# A minibinder for a UspA domain-containing protein

The target is a UspA domain-containing protein from Candidatus Rokubacteria bacterium.

Target sequence: MAAEPGTRLMRRMLIGLFEGDEPSGLAQLTRLIGLARLQGAAVRVAYFHSIPRDRTDRHDRVIADRYREMVRIEEAMREDVARLLRAAGRPPVEVVVRFGAPVAEVEREVETFAADAVAFAPGGSLKARWRTWRIRQRFASACGVRLLVLEGPAGARRATEVAMRPA

Starting binder: MRRSREGLTEEEVRRILRAFRRRYPAEARSVSYERAKRILLEHYARFRGGARDDLVDGRNYAHDLADLVRRANA

Co-folded model of the target and the binder:
Amino acid sequence: MAAEPGTRLMRRMLIGLFEGDEPSGLAQLTRLIGLARLQGAAVRVAYFHSIPRDRTDRHDRVIADRYREMVRIEEAMREDVARLLRAAGRPPVEVVVRFGAPVAEVEREVETFAADAVAFAPGGSLKARWRTWRIRQRFASACGVRLLVLEGPAGARRATEVAMRPA
Amino acid sequence: MRRSREGLTEEEVRRILRAFRRRYPAEARSVSYERAKRILLEHYARFRGGARDDLVDGRNYAHDLADLVRRANA
């Protein structure tokens, strides 16, 4: 018997949270984790944040460097996610924090995690809309990566499957 | 085609591998230093990495290396 056509099972879901969109992303987090669980998929949460600047005093002396700020940002988001999941009675999930240009860092995380699904809930700002558009463009040619974008207060938008294309 | 600097300095490699051992000890024990370094350099060349400013204690690259080591061992 010839091999069956590939089943579209989601095996590894990456849930993206973005700087500036944390409320919308966190509001949908337990739902997205639940969707992954129903399909038996491994799930990772990745928080994408810009590289912070050094903080200086009025004499341009560094009083809080960017590296310490990055640690603070990571710890704060890990705690926020942990608190959310504990309140929902859900087991913990792996959280990764990446610093850099958000679309590029999404691409790198998808590659290293070997995600076959990327999910996120953008906010309503123009910046969030442009970032979402860029992510859709970057994954338009990606084989085997499903893109799930939850927009609006009710999350009415359904998952958008990325079209399969030859490289 | 590369978009920026051609490679990581030896200090940067050392910093990343130290962060990798500290943050991901199980993965670090599963791979030789030389193999981990090769995997890291191949990854960097492919994606150019992030900006050098995101090399705080080698965090992003140490995480990437841990994922790649797990995949290589799977």
């Amino acid at each position: 018997m010839a091999a069956e056509p590939g089943t579209r099972l989601m095996r590894r879901m990456l849930i993206g949270l973005f700087e500036g969109d944390e409320p919308s992303g966190l509001a949908q987090l337990t739902r997205l984790i639940g969707l992954a669980r129903l399909q038996g998929a491994a799930v990772r949460v990745a928080y994408f944040h810009s590289i912070p600047r050094d903080r200086t005093d009025r004499h341009d002396r560094v009083i809080a460097d960017r590296y310490r700020e990055m640690v603070r940002i990571e710890e704060a988001m890990r705690e926020d996610v942990a608190r959310l999941l504990r309140a929902a009675g859900r087991p913990p999930v792996e959280v990764v924090v990446r610093f850099g240009a958000p679309v590029a860092e999404v691409e790198r995380e998808v590659e290293t995690f070997a995600a076959d699904a990327v999910a996120f809930a953008p906010g309503g700002s123009l910046k969030a809309r442009w970032r979402t558009w860029r992510i859709r463009q970057r994954f338009a040619s990606a084989c085997g990566v499903r893109l799930l974008v939850l927009e609006g207060p009710a999350g009415a938008r359904r998952a958008t499957e990325v079209a399969m294309r030859p490289a | 085609m590369r978009r920026s600097r051609e490679g990581l300095t030896e200090e940067e490699v050392r910093r990343i591998l130290r962060a990798f051992r500290r943050r991901y000890p199980a993965e670090a024990r599963s791979v030789s230093y030389e193999r981990a370094k090769r995997i890291l350099l191949e990854h960097y060349a492919r994606f150019r990495g992030g900006a050098r400013d995101d090399l705080v204690d080698g965090r992003n690259y140490a995480h990437d290396l841990a994922d790649l080591v797990r995949r290589a061992n799977a």

Every structure and outcome here is computed, so the verdicts reflect predictions rather than measured affinities.

## The loop before helix 4

The first step changes binder Val13 to Ile and Arg59 to Phe. Predicted affinity afterward: greatly improved. Position 13, in helix 1, has no steady target contact either way. In the loop, Arg59 forms a salt bridge with target Glu74 and rests against Phe99. Phenylalanine gives up the charge but nestles among the target's Tyr67, Met70, Val71, Glu74 and Phe99. This largely nonpolar patch plausibly suits an aromatic ring, although the two substitutions are not separated. Both enter the baseline, the best design so far, on which each step builds.

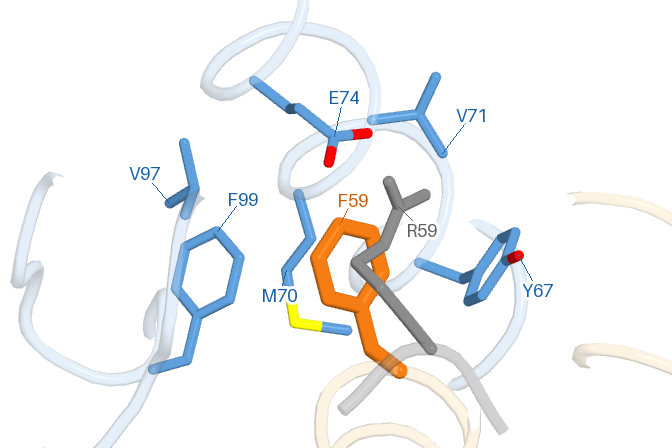
Arg59 to Phe, with the old side chain gray, the new one orange, and target residues including Tyr67 and Phe99 blue. Throughout, dashed lines are the polar contacts of just the one model drawn; the description keeps to bonds found in a majority of the models.

Let's talk about binder Phe59 to Arg with Val69 to Ile. The pair greatly hurts predicted binding. Position 69 makes no lasting target contact, while the restored arginine only grazes the patch the ring covers. That points toward position 59 without isolating it, and the baseline stands.

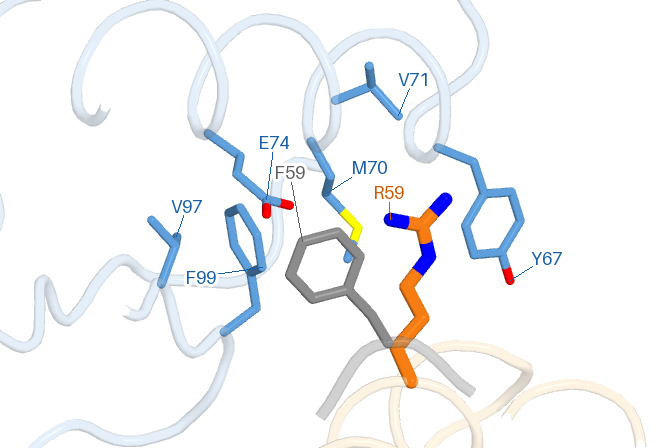
Phe59 to Arg beside target Tyr67, Met70, Val71 and Glu74.

In a word, the prediction for binder Val56 to Ala with Phe59 to Arg is worse. Alanine keeps valine's contact with target Met70 but loses Ile51. Arginine touches target Val71 and pairs with Glu74, which apparently cannot repay the lost packing. Neither substitution is kept.

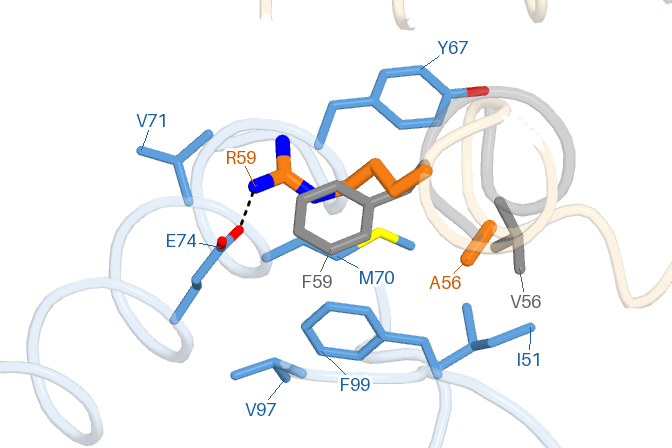
Val56 to Ala and Phe59 to Arg near target Ile51, Met70 and Glu74.

## Around target Glu111

With binder Arg46 to Glu and Arg71 to Lys, predicted affinity falls below the baseline. Position 46, in helix 3, loses its salt bridge to target Glu111. In helix 4, lysine only brushes target Glu111 and Thr112, where arginine hydrogen-bonds to the Glu111 backbone. Either loss could matter, and both arginines stay.

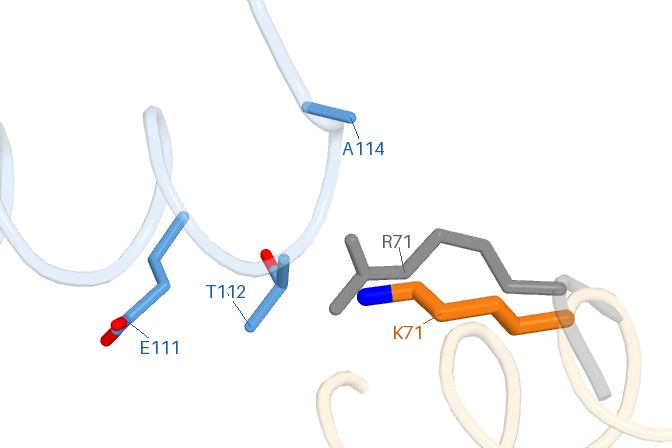
Arg71 to Lys beside target Glu111, Thr112 and Ala114.

Predicted affinity after binder Phe47 to Met: essentially unchanged. In helix 3, Phe47 lies against target Arg108 and Glu111 and makes a backbone hydrogen bond with Arg108. Methionine keeps only the Arg108 packing, suggesting that the rest contributes little. The baseline retains phenylalanine.

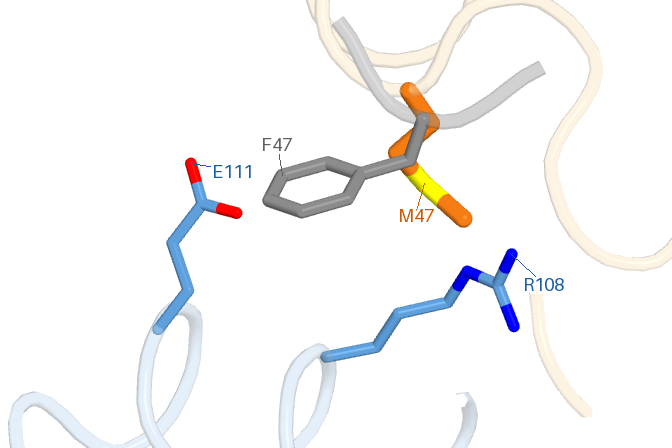
Phe47 to Met beside target Arg108 and Glu111.

## Helix 4 and the adjoining loop

Consider binder Asp64 to Leu, which hurts predicted binding. Both side chains touch target Thr112, but leucine cannot form aspartate's salt bridge with target Arg98. The links from binder Arg46 to target Glu111 and the hydrogen bond from binder Asp67 to target Thr112 also disappear. These losses seem to outweigh removing a negative charge near target Glu109, so Asp64 stays.

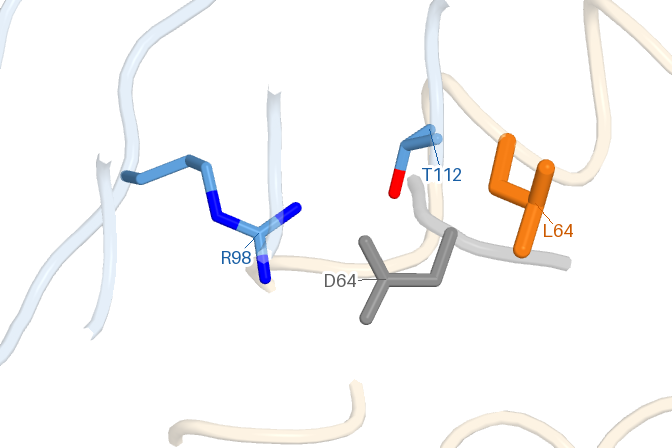
Asp64 to Leu beside target Arg98 and Thr112.

Summed up in a word, the forecast for binder Leu55 to Ser is neutral. This loop leucine lies across target Arg66, Tyr67 and Met70, whereas serine reaches only Tyr67. The contacts do not explain why shedding that packing costs so little. Leu55 remains.

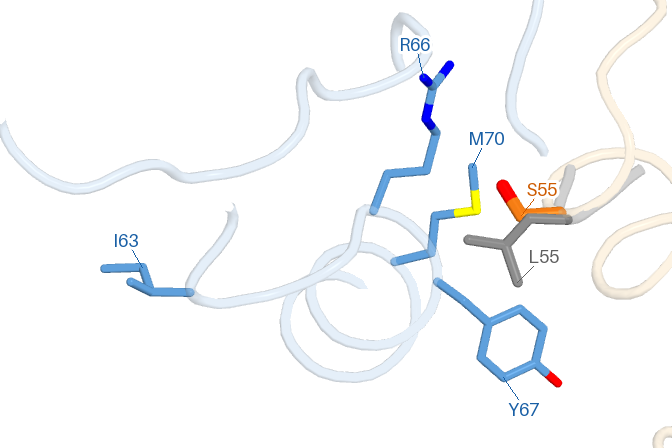
Leu55 to Ser near target Arg66, Tyr67 and Met70.

For the binder's Asp67 to Gly variant, expected affinity drops. Aspartate forms a salt bridge with target Arg44 and a hydrogen bond with Thr112, despite sitting near the negative Glu109. Glycine holds no steady contact, and its flexibility may also weaken helix 4. The baseline keeps Asp67.

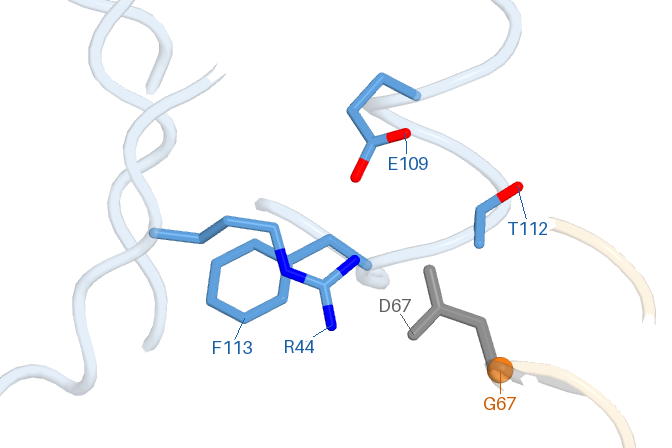
Asp67 to Gly near target Arg44, Glu109 and Thr112.

Modelled affinity after binder His63 to Ile: reduced. Histidine hydrogen-bonds to target Arg44 and Glu109 while resting on Val96. Isoleucine preserves the Val96 contact, but its side chain can neither donate nor accept a hydrogen bond, which probably accounts for the decline. His63 stays.

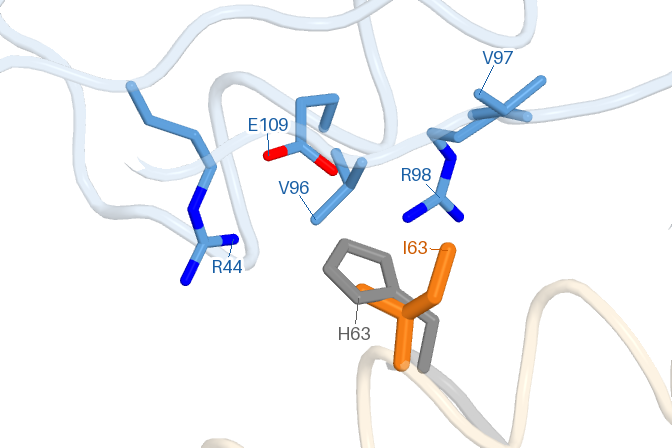
His63 to Ile near target Arg44, Val96 and Glu109.

## The loop and helix 1

Take binder Asp53 to Glu together with Phe59 to Ile. They severely hurt predicted binding. In the baseline, Asp53 pairs with target Arg66, and Phe59 covers the patch around target Val71. The variant cannot be placed reliably on the target, so there are no new contacts to interpret. Both substitutions are dropped.

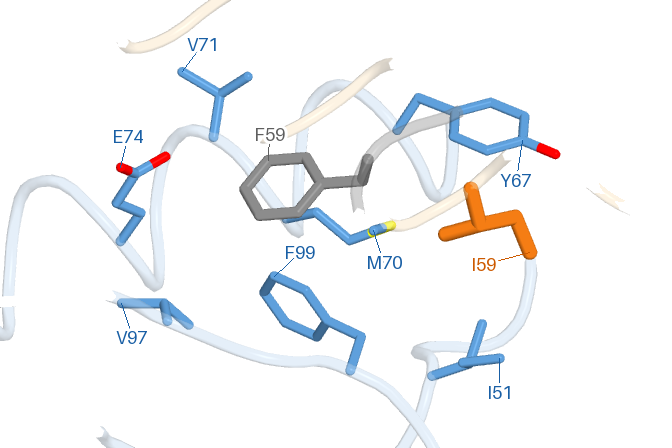
Phe59 to Ile with target Tyr67, Met70, Val71 and Phe99.

The computed verdict on binder Arg23 to Tyr with Ala51 to Phe is far worse. Arg23, in helix 1, forms a salt bridge with target Glu74, while the loop's Ala51 has no regular partner. Tyrosine removes that positive charge, but the variant's placement is too uncertain to establish a cause. The baseline holds.

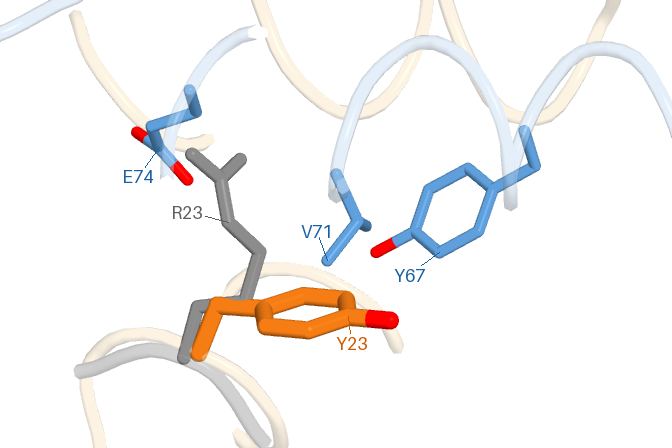
Arg23 to Tyr, overlaid on the baseline pose, near target Tyr67, Val71 and Glu74.

## Helices 3 and 4

With binder Phe47 to Gln, predicted affinity stays about level. Glutamine merely skims target Arg108 and Glu111, against which the ring sits. As with methionine, reduced contact costs little, so an aromatic residue appears optional here. Phe47 is carried forward.

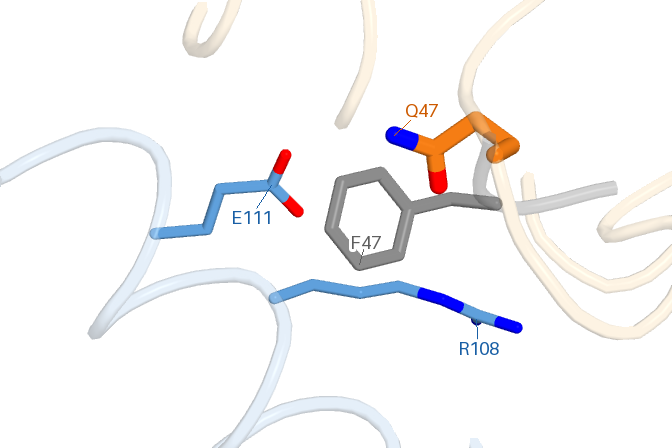
Phe47 to Gln beside target Arg108 and Glu111.

Expected affinity after binder Asp64 to Ala: sharply reduced. Like leucine, alanine touches target Thr112 but forfeits the Arg98 salt bridge, and the same bonds from binder Arg46 and Asp67 vanish. Together, these variants suggest that aspartate's charge helps hold a wider polar network in place. It remains in the baseline.

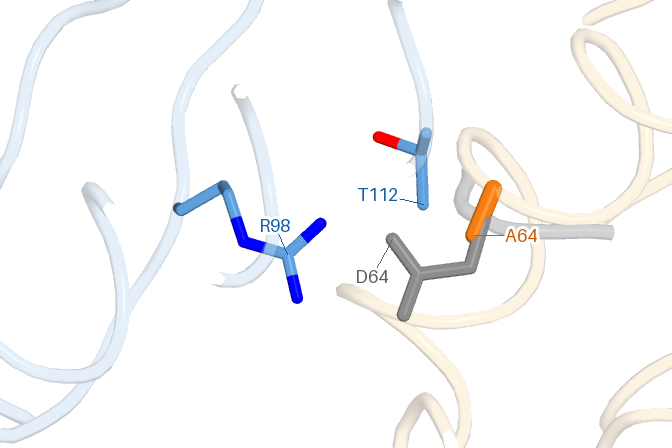
Asp64 to Ala beside target Arg98 and Thr112.

Let's look at binder His63 to Met. It weakens predicted binding. Methionine lies against target Val96 and also reaches Arg98, yet lacks histidine's hydrogen bonds to Arg44 and Glu109. As with isoleucine, nonpolar contact seems a poor replacement for those bonds, and His63 is retained.

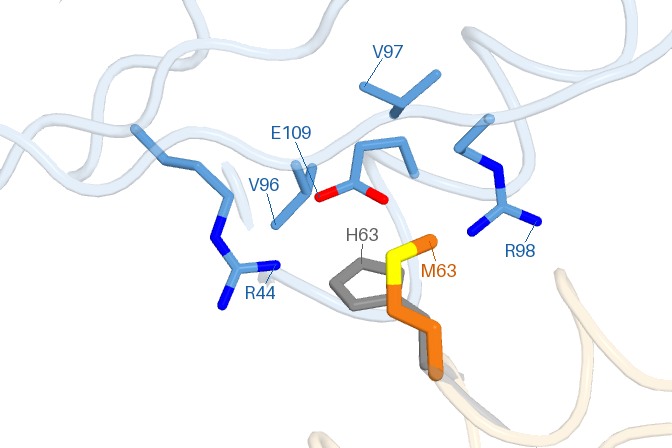
His63 to Met near target Arg44, Val96, Arg98 and Glu109.

## Around target Phe99

In brief, the prediction for binder Arg48 to Phe with Phe59 to Tyr is much worse. Position 48 has no settled target contact before or after. Tyrosine keeps most of the ring's packing and hydrogen-bonds to target Glu74, but the binder shifts. Binder Lys37 replaces Arg23 as the salt-bridge partner of target Glu74, binder Arg46 loses target Glu111, and binder Glu34 approaches the like-charged target Glu94. Either substitution could drive this rearrangement, and neither is kept.

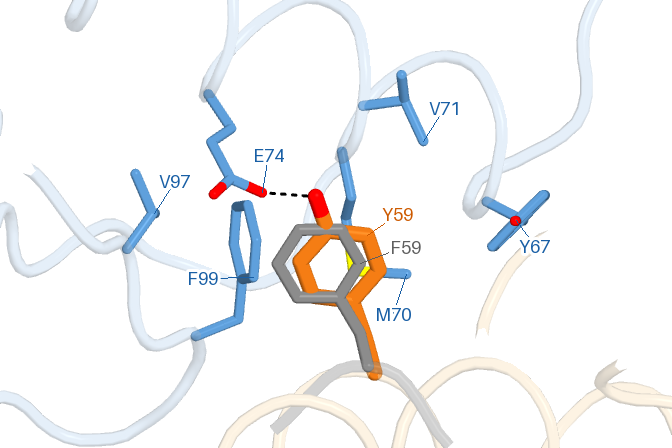
Phe59 to Tyr beside target Tyr67, Glu74 and Phe99.

For the binder's Val56 to Leu variant, predicted affinity rises above the baseline. Valine touches target Ile51 and Met70, whereas the longer leucine spans Ile51 and Phe99. Its reach probably fits this nonpolar surface better. Touching Phe99 is not sufficient by itself, since valine does so in several poorer variants. Leu56 joins the baseline.

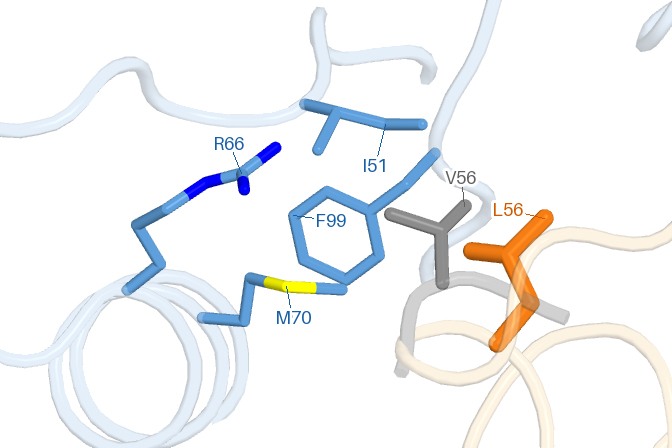
Val56 to Leu near target Ile51, Met70 and Phe99.

Computed affinity after binder Asn60 to Met: greatly reduced. At the start of helix 4, asparagine rests against target Arg98 and hydrogen-bonds to Glu105 and the backbone of Phe99. The methionine variant finds no dependable placement, plausibly because it lacks the small amide that makes those bonds. Asn60 stays.

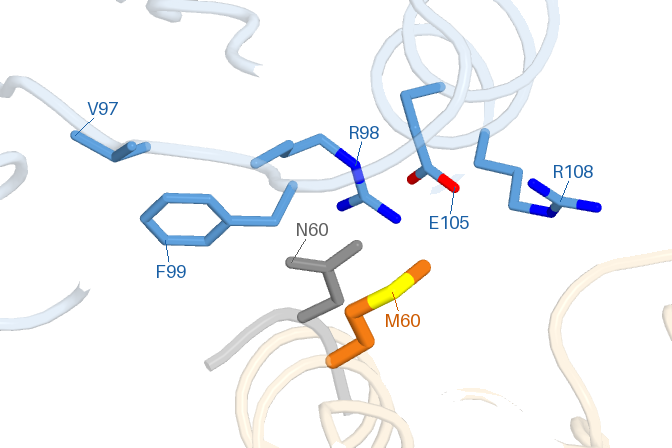
Asn60 to Met, overlaid on the baseline pose, near target Arg98, Phe99 and Glu105.

Now consider binder Arg23 to Trp with Phe59 to Tyr. The pair badly hurts predicted binding. In the baseline, Arg23 pairs with target Glu74, although close to the positive Arg78, and binder Phe59 also touches that glutamate. Bulkier residues might crowd this area, but without a trustworthy pose the cause remains open. Neither is adopted.

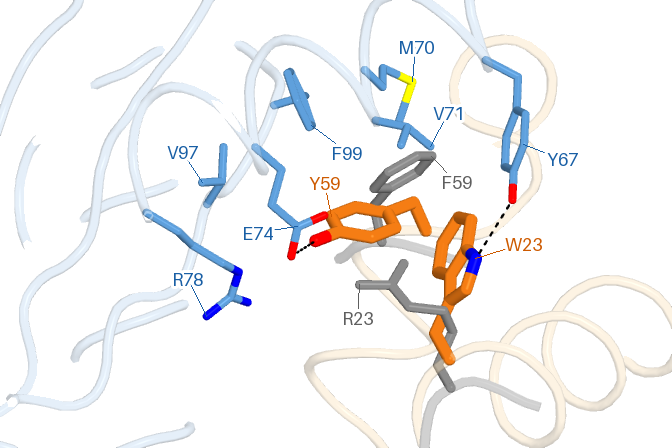
Arg23 to Trp and Phe59 to Tyr near target Glu74, Arg78 and Phe99.

## The whole interface

The best design carries Val13 to Ile, Val56 to Leu and Arg59 to Phe. Its interface is confidently modelled, and its predicted binding is far better than the starting design's.

Final binder: MRRSREGLTEEEIRRILRAFRRRYPAEARSVSYERAKRILLEHYARFRGGARDDLLDGFNYAHDLADLVRRANA

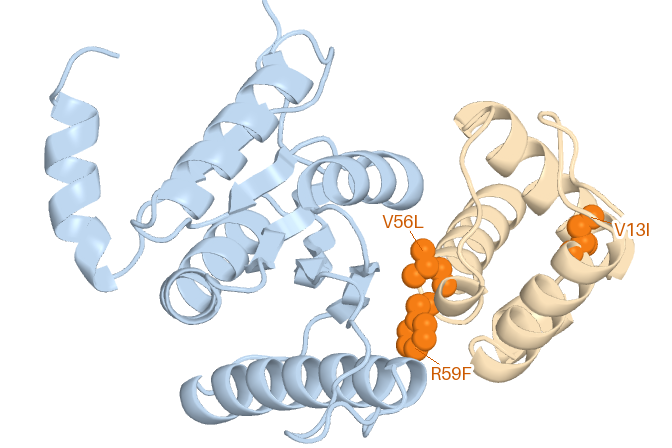
The final complex, with the target pale blue, the binder pale orange and the substituted side chains as orange spheres.

The predictions favor a nonpolar binder loop beside a polar helix. In the loop, they prefer leucine at 56, against target Ile51 and Phe99, and phenylalanine at 59, on the patch around target Met70 and Val71. Designs with arginine, isoleucine or tyrosine at 59 fare worse, although that position never changes alone.

Along helix 4, they favor Asn60 and His63 for hydrogen bonds, and Asp64 and Asp67 for salt bridges to target Arg98 and Arg44, respectively. Trading these for nonpolar residues or glycine is the clearest thing to avoid. Binder arginines 23, 46 and 71, facing target Glu74 and Glu111, also seem worth keeping, on the weaker evidence of paired substitutions. Binder positions 47 and 55 tolerate the replacements tried, so a visible contact does not always mean a contribution to predicted affinity.